# Fitting a nanobody to a Pseudomonas antitoxin

This site asks a binder to cover hydrophobic side chains while accommodating the charged groups and exposed backbone around them. Burying a nonpolar surface generally pays, but taking water away from a polar group is costly unless a new partner replaces it. The target is an antitoxin Xre/MbcA/ParS-like toxin-binding domain-containing protein from Pseudomonas, and the binder is a 124-residue nanobody.

Target sequence: MGSPLQPGLWSIGPNLSPTAECLSRQYQAYLERRDLILIKATNVFGSSDLVAEWFIKPARGLDYRPPCSVIMDNHDYKLVYEYLDRIEYGVY

Starting nanobody: EVQLLESGGGEVQPGGSLRLSCAASGFTSHILRMSWYRQAPGKQREWVSTINVRGETRYAESVKGRFTISRDNAKNTLYLQMSSLRAEDTAVYYCATLTLIKDSDGTFSFELYWGQGTLVTVKP

Structure prediction before any mutation:
């Protein structure tokens, strides 16, 4: 089978041809937001396994959107970070 | 299904000490942050202290240096050690926990659970 990268099993990102997009500023900025959120969430949940599951599953507090989807927008990334802050310490 | 039971309240003289406890039972999910709140007669419920899952603590300014929050994860129990008590500390003290819930459809949510409260009275 000459199909690129076995799309049924290995196509997990929003893009199937990542060469130029992997090096783009937009993709690098997304990775930075993701890494910050994953670090923050790990500190809040205490378990990287829970974080990995939470990151790709619907969250009621994010209007039933998965966190990985919400942080694609640079503005909405702040909503996820603030949501994690409320989970960690509540609202003062 | 999730229950919090406070204890340790009572009457104490000014300058005295009390230790409050909050035992958690019936939980089937991850308990995250745990907090103490209090409500004095005629006032809104106010935040007192929080301890996160990593053991890091935060305190309301009115209690810093006098109150110490701690948790025993093996017993699922939250504590509040109160010292140098003042008349202004008279209130019903509530335990609260934030718990991670995974719904049947796989949706993650966070639920805040409250205890019934324990009365602390600082006598004049």
């Amino acid at each position: 089978m000459g199909s690129p990268l076995q799309p049924g099993l290995w196509s997990i990102g929003p893009n199937l041809s990542p060469t130029a997009e992997c090096l783009s500023r937009q993709y690098q900025a997304y990775l930075e937001r993701r890494d910050l959120i994953l670090i923050k969430a790990t500190n809040v949940f205490g378990s990287s396994d829970l974080v990995a599951e939470w990151f790709i599953k619907p969250a009621r507090g994010l209007d039933y959107r998965p966190p990985c989807s919400v942080i694609m927008d640079n503005h909405d990334y702040k909503l996820v970070y603030e949501y994690l802050d409320r989970i960690e310490y509540g609202v003062y | 299904e999730v229950q919090l039971l406070e204890s340790g309240g009572g009457e104490v003289q000014p300058g005295g000490s009390l230790r409050l406890s909050c035992a958690a039972s019936g939980f089937t999910s991850h308990i995250l942050r745990m907090s103490w709140y209090r409500q004095a007669p005629g006032k809104q419920r106010e935040w007192v202290s929080t301890i996160n899952v990593r053991g890091e603590t935060r305190y309301a300014e009115s209690v810093k240096g006098r109150f110490t929050i701690s948790r025993d994860n093996a017993k699922n129990t939250l504590y509040l050690q109160m010292s140098s008590l003042r008349a202004e500390d008279t209130a019903v003290y509530y335990c609260a926990t934030l718990t991670l819930i995974k719904d049947s459809d796989g949706t993650f949510s966070f639920e805040l659970y409250w205890g019934q409260g324990t009365l602390v009275t600082v006598k004049p």

All structures and all shifts in binding described here come from calculation, with no measurement to confirm them. Numbering runs sequentially along each chain and follows no antibody scheme. Every replacement is in the nanobody, and each mutant is compared with its parent, the best design so far.

## Polar side chains of CDR2 and CDR3

The first mutant is R58P+K102S, and computed binding goes down. In the parent, R58 of CDR2 rests against target Y89, while K102 of CDR3 forms a salt bridge with target E53. The mutant cannot be placed reliably on the target. Proline may strain the backbone and serine cannot keep the ion pair, but their effects are not separable.

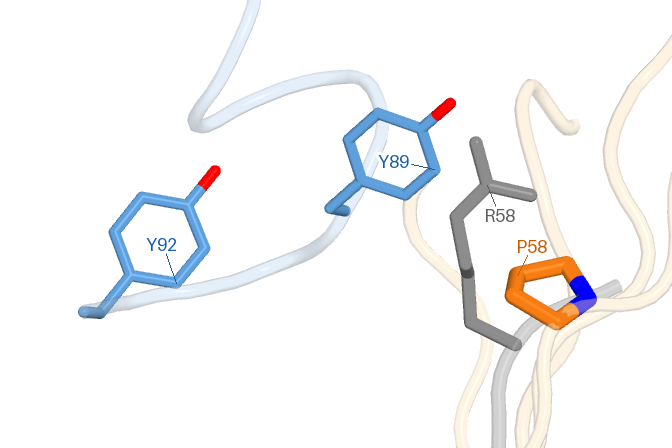
R58P is shown near target Y89 and Y92, with the old side chain gray, the new one orange and target residues blue. These views use one predicted model apiece and draw its polar contacts as dashes; only those that persist from model to model count as bonds in the text.

With K102R, predicted binding holds steady. Arginine keeps the salt bridge to target E53 and also lies against that residue, while binder D103 gains a salt bridge to target R60. Either positive side chain seems adequate, and the parent keeps lysine.

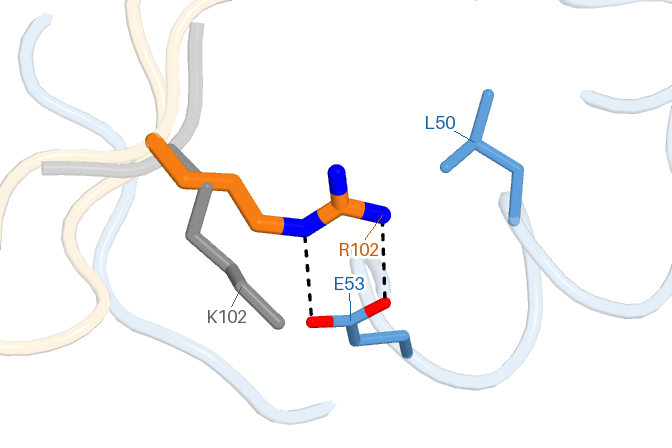
K102R appears beside target L50 and E53.

R54Y is disfavored by the calculation. The parent's arginine touches target N43 and hydrogen-bonds to it, whereas the tyrosine mutant yields no dependable model of the complex. A rigid, neutral ring may substitute poorly for a flexible, charged donor.

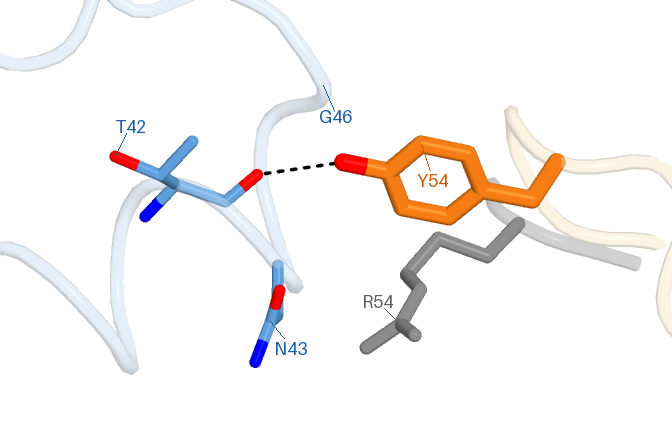
R54Y is drawn with target T42, N43 and G46.

E111Q leaves computed binding about where it was. Neutralizing this CDR3 glutamate removes its salt bridge to target R60, and glutamine finds no lasting partner. Elsewhere, binder V53 meets target G46. The bridge may be worth little, or the new contact may offset its loss.

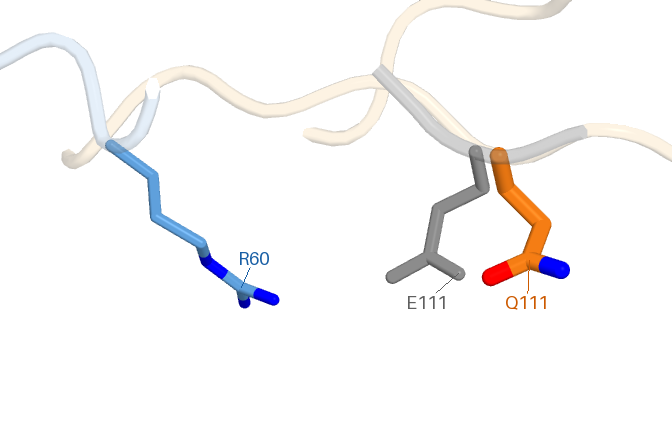
E111Q is shown with target R60.

The calculation is similarly indifferent to E56D. Shortening this CDR2 side chain loses a hydrogen bond to target Y89 and still leaves a negative charge near target E88. That bond appears dispensable, and the starting design remains the parent.

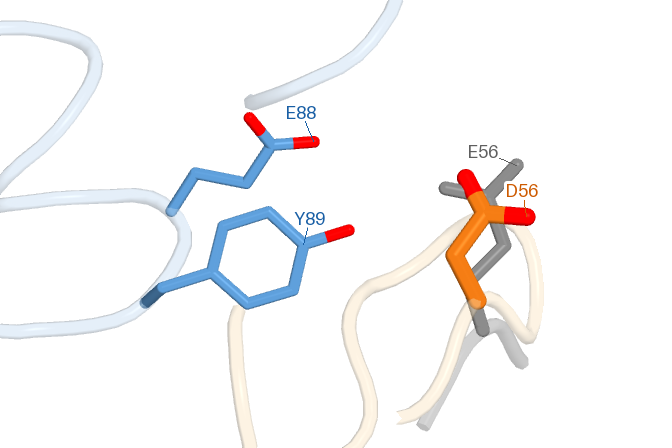
E56D sits near target E88 and Y89.

## The target's C-terminus and the flanks of the site

For R33K, in CDR1, computed binding goes up sharply. Arginine hydrogen-bonds to the backbone of target R86 and I87 and leans on E88 and Y89. Lysine instead bonds to the backbone of target I87, E88 and G90, where a helix ends. Carbonyls at a helix's C-terminal end lack their usual partners, and a compact ammonium group plausibly fits among them better than a broad guanidinium.

Nearby contacts shift too. Framework Y37 gains packing and a backbone hydrogen bond with target Y92, which binder W47 releases. Binder N52 leaves target Y89, and binder V53 reaches target G46. This mutant becomes the parent.

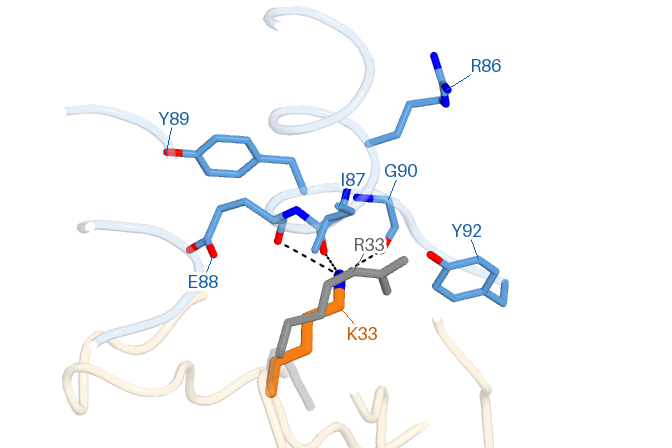
R33K is shown among target R86, I87, E88, Y89, G90 and Y92.

G106Y is strongly disfavored by the calculation. Glycine and tyrosine both merely graze target K57 and P58, so the contacts do not explain the drop. CDR3 may need a backbone shape here that glycine adopts more easily.

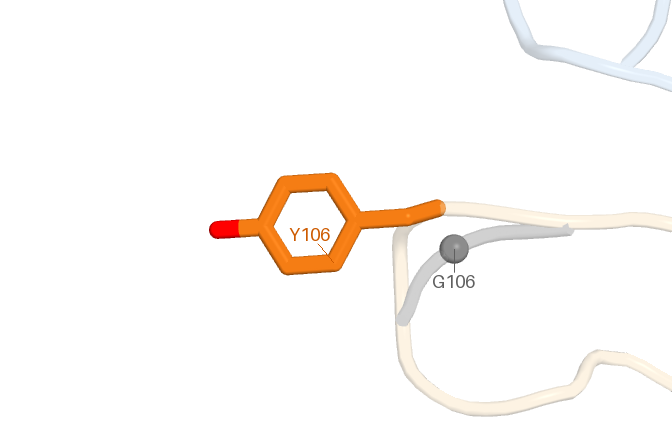
G106Y appears with no target residue close enough to draw.

Combining R54Q+L112W sends computed binding down. Glutamine keeps arginine's contact with target N43 and adds a hydrogen bond to its backbone. Tryptophan, like leucine, lies against target Y92, and binder R58 gains a salt bridge to target E88. These contacts give no reason for the loss, which could reflect the missing charge, the added bulk or both.

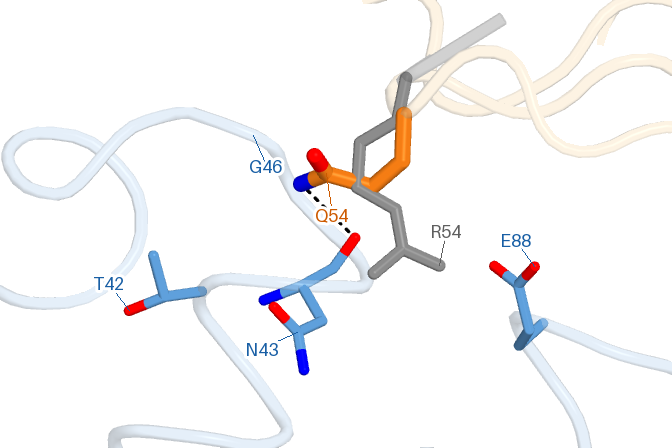
R54Q is drawn near target T42, N43, G46 and E88.

R54G also lowers computed binding. Without a side chain, the position loses its hold on target N43. Tyrosine, glutamine and glycine all lack arginine's charge, which suggests that a long cation suits this spot near the acidic target E88.

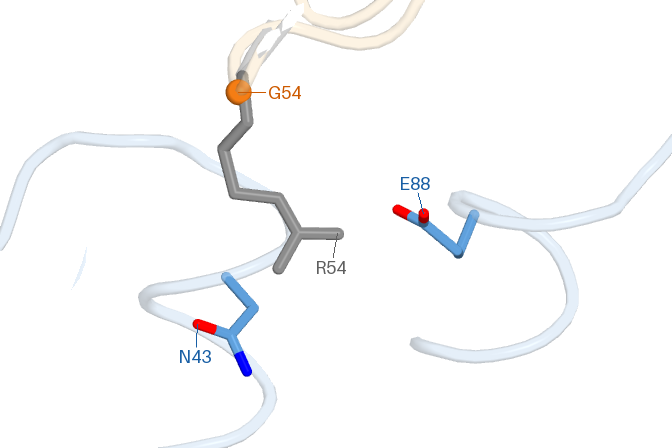
R54G is shown with target N43 and E88.

The calculation disfavors R58L. Leucine still touches target Y89 but cannot make the hydrogen bond that arginine offers the backbone of target E88 in this parent. Binder N52 also loses its bond to E88. Nonpolar contact alone seems insufficient here.

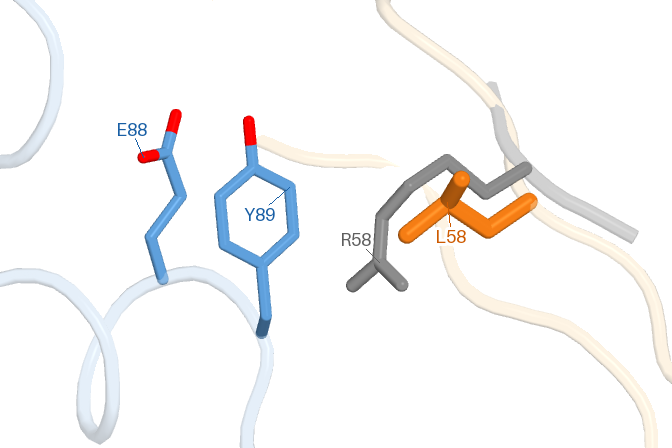
R58L lies beside target E88 and Y89.

## CDR3 and the hydrophobic face

With L100V+F108H, computed binding falls. Position 100 trades target L50 for F45. Histidine at 108 keeps the contacts with target E53, W54 and K57 and the backbone hydrogen bonds to P58 and R60, but it too loses L50. Uncovering that leucine is a plausible cost, although neither replacement is tested alone.

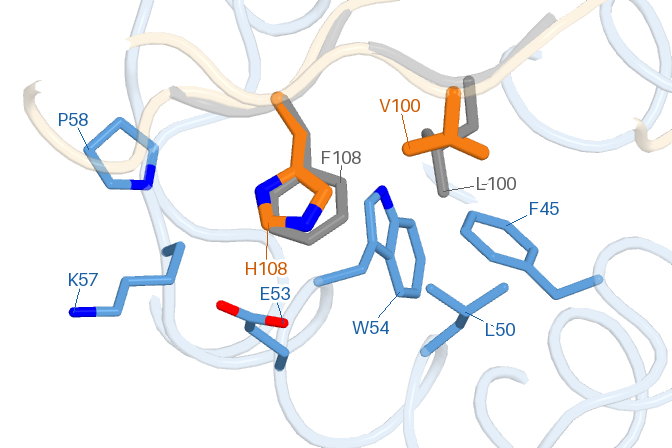
L100V+F108H is shown with target F45, L50, E53, W54, K57 and P58.

With T99N+I101V, computed binding rises. Neither position makes a persistent target contact before or after, so the contacts leave the gain unexplained. An effect on the shape of CDR3 is possible. Both replacements pass into the new parent, and the credit belongs to the pair.

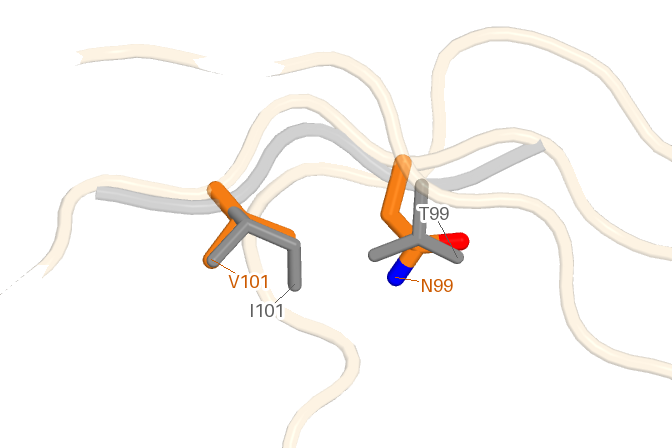
T99N+I101V appears with no target residue near enough to include.

E56V+F108Y makes no appreciable difference to the prediction. Valine removes the negative charge near target E88 and makes no stable contact itself. Tyrosine preserves phenylalanine's packing and backbone bonds, while binder K102 stops packing against target E53. The effects may be small or may cancel, and neither replacement is kept.

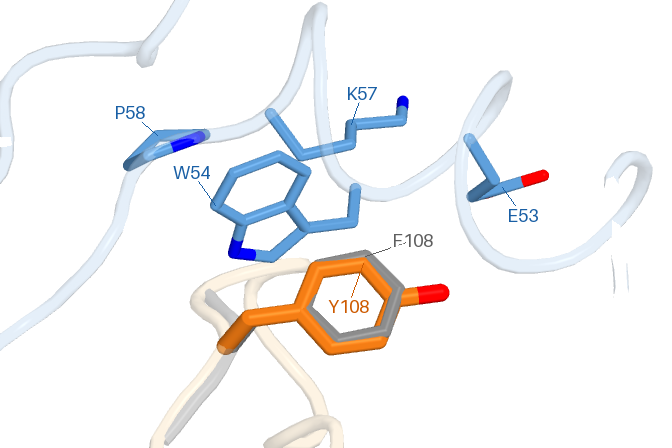
F108Y is drawn with target E53, W54, K57 and P58.

F110D is favored by the calculation. Phenylalanine sits against target F45, Y83 and I87. Aspartate gives up F45 but stays against Y83 and I87, and it gains a hydrogen bond to Y83. Meanwhile, binder L32 reaches target I87 and binder F108 reaches target L50. The tyrosine hydroxyl is a good partner for a carboxylate, and that bond, together with closer packing nearby, may outweigh the lost ring. D110 joins the parent.

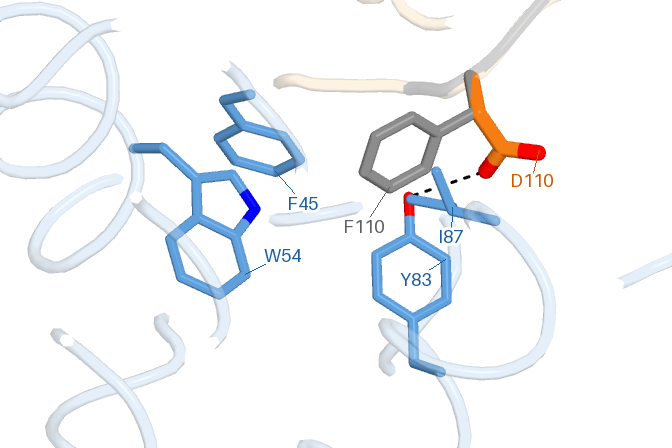
F110D is shown among target F45, W54, Y83 and I87.

After T107V, computed binding is essentially unchanged. Valine resembles threonine in shape and retains target P58, R60 and Y64, losing only A59. The hydroxyl seems unimportant, and the parent stays as it is.

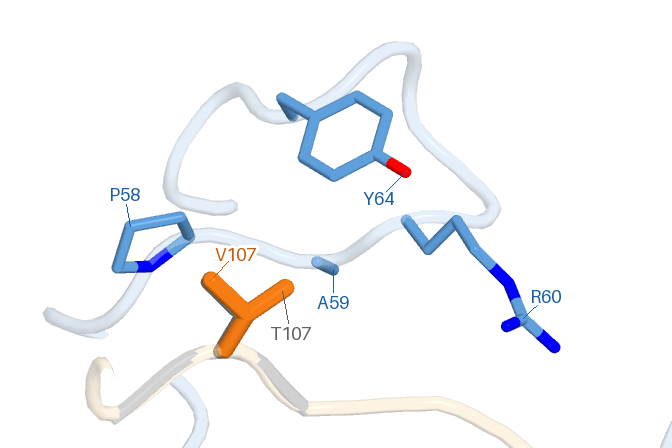
T107V appears beside target P58, A59, R60 and Y64.

L100D drives computed binding far down. Leucine covers target F45 and L50 in the parent, and the mutant has no trustworthy bound arrangement. Unlike target Y83, these side chains offer a carboxylate no hydrogen bond, so burying a charge against them is probably expensive.

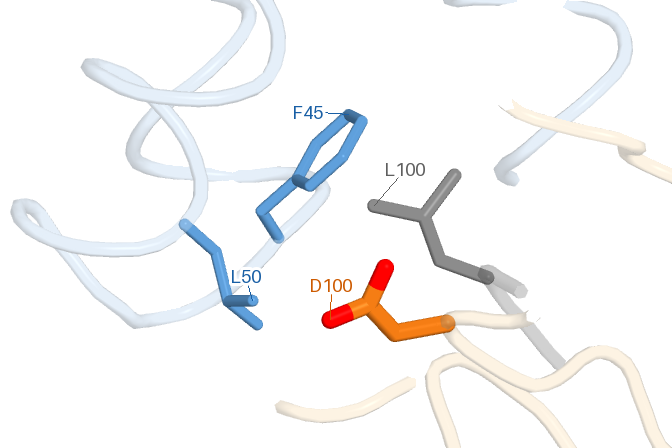
L100D is drawn with target F45 and L50.

## The helix end and the margins of CDR3

The calculation heavily disfavors K33I+G106M. Isoleucine cannot reproduce lysine's hydrogen bonds to the target backbone and only brushes I87, E88 and Y92. Methionine rests on target K57, which glycine hardly reaches. Binder R58 gains a bond to the backbone of target Y89 and binder L98 meets target Y92, but binder K102 now approaches the like charge of target K57. Losing lysine is a likely cost, yet G106Y warns that losing glycine could matter too.

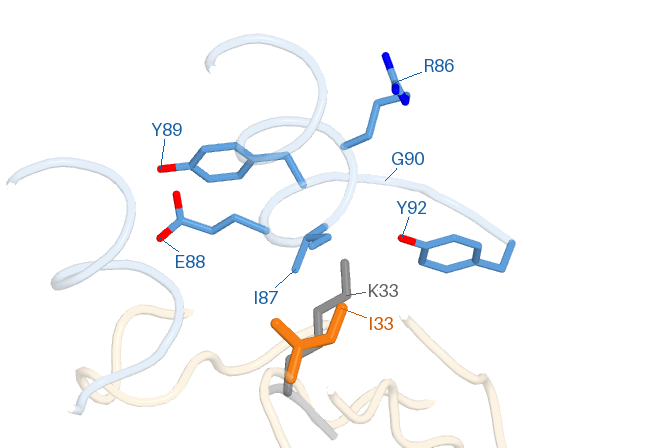
K33I is shown with target R86 through G90 and Y92.

V101D leaves predicted binding roughly level. Neither residue holds a contact with the target, although binder T107 loses touch with target A59 and R60. Aspartate is presumably tolerated here, unlike at neighboring position 100, because it stays out of the interface. The parent keeps valine.

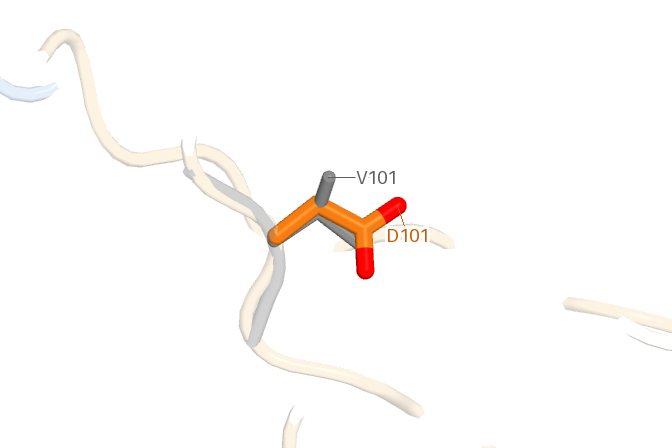
V101D appears with no target residue within drawing distance.

## The whole interface

The best design is R33K+T99N+I101V+F110D, whose computed binding is far above that of the starting nanobody and whose interface is modelled with confidence.

Final nanobody: EVQLLESGGGEVQPGGSLRLSCAASGFTSHILKMSWYRQAPGKQREWVSTINVRGETRYAESVKGRFTISRDNAKNTLYLQMSSLRAEDTAVYYCATLNLVKDSDGTFSDELYWGQGTLVTVKP

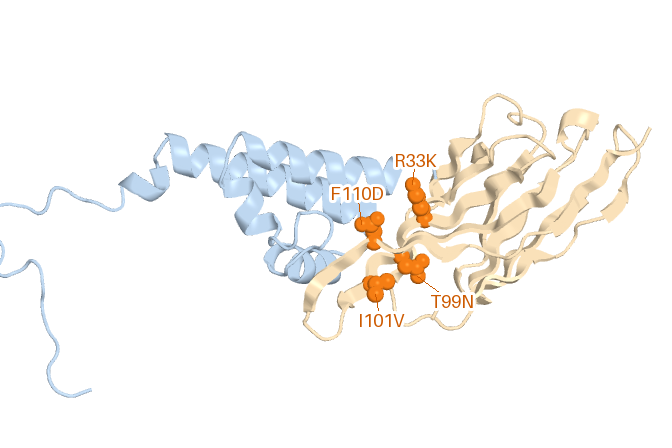
The final complex shows the target in pale blue and the binder in pale orange, with side chains that differ from the start as orange spheres.

At the target's C-terminal helix, the predictions favor lysine at binder position 33 to meet the exposed backbone and aspartate at 110 to bond with target Y83. Framework Y37 engages target Y92 just beyond. Over target F45 and L50 they favor nonpolar cover, notably leucine at binder position 100. An aromatic residue at 108 lies against target W54 while its backbone pairs with the adjoining target loop.

Around this center, the calculation prefers arginine at binder positions 54 and 58, glycine at 106, and the N99 and V101 pair over the starting residues. It accepts either lysine or arginine at 102 and tolerates the replacements tried at 56, 107 and 111, as well as aspartate at 101. The predictions argue against putting a negative charge at 100, adding bulk at 106, or giving up the positively charged hydrogen-bond donors at 54, 58 and probably 33.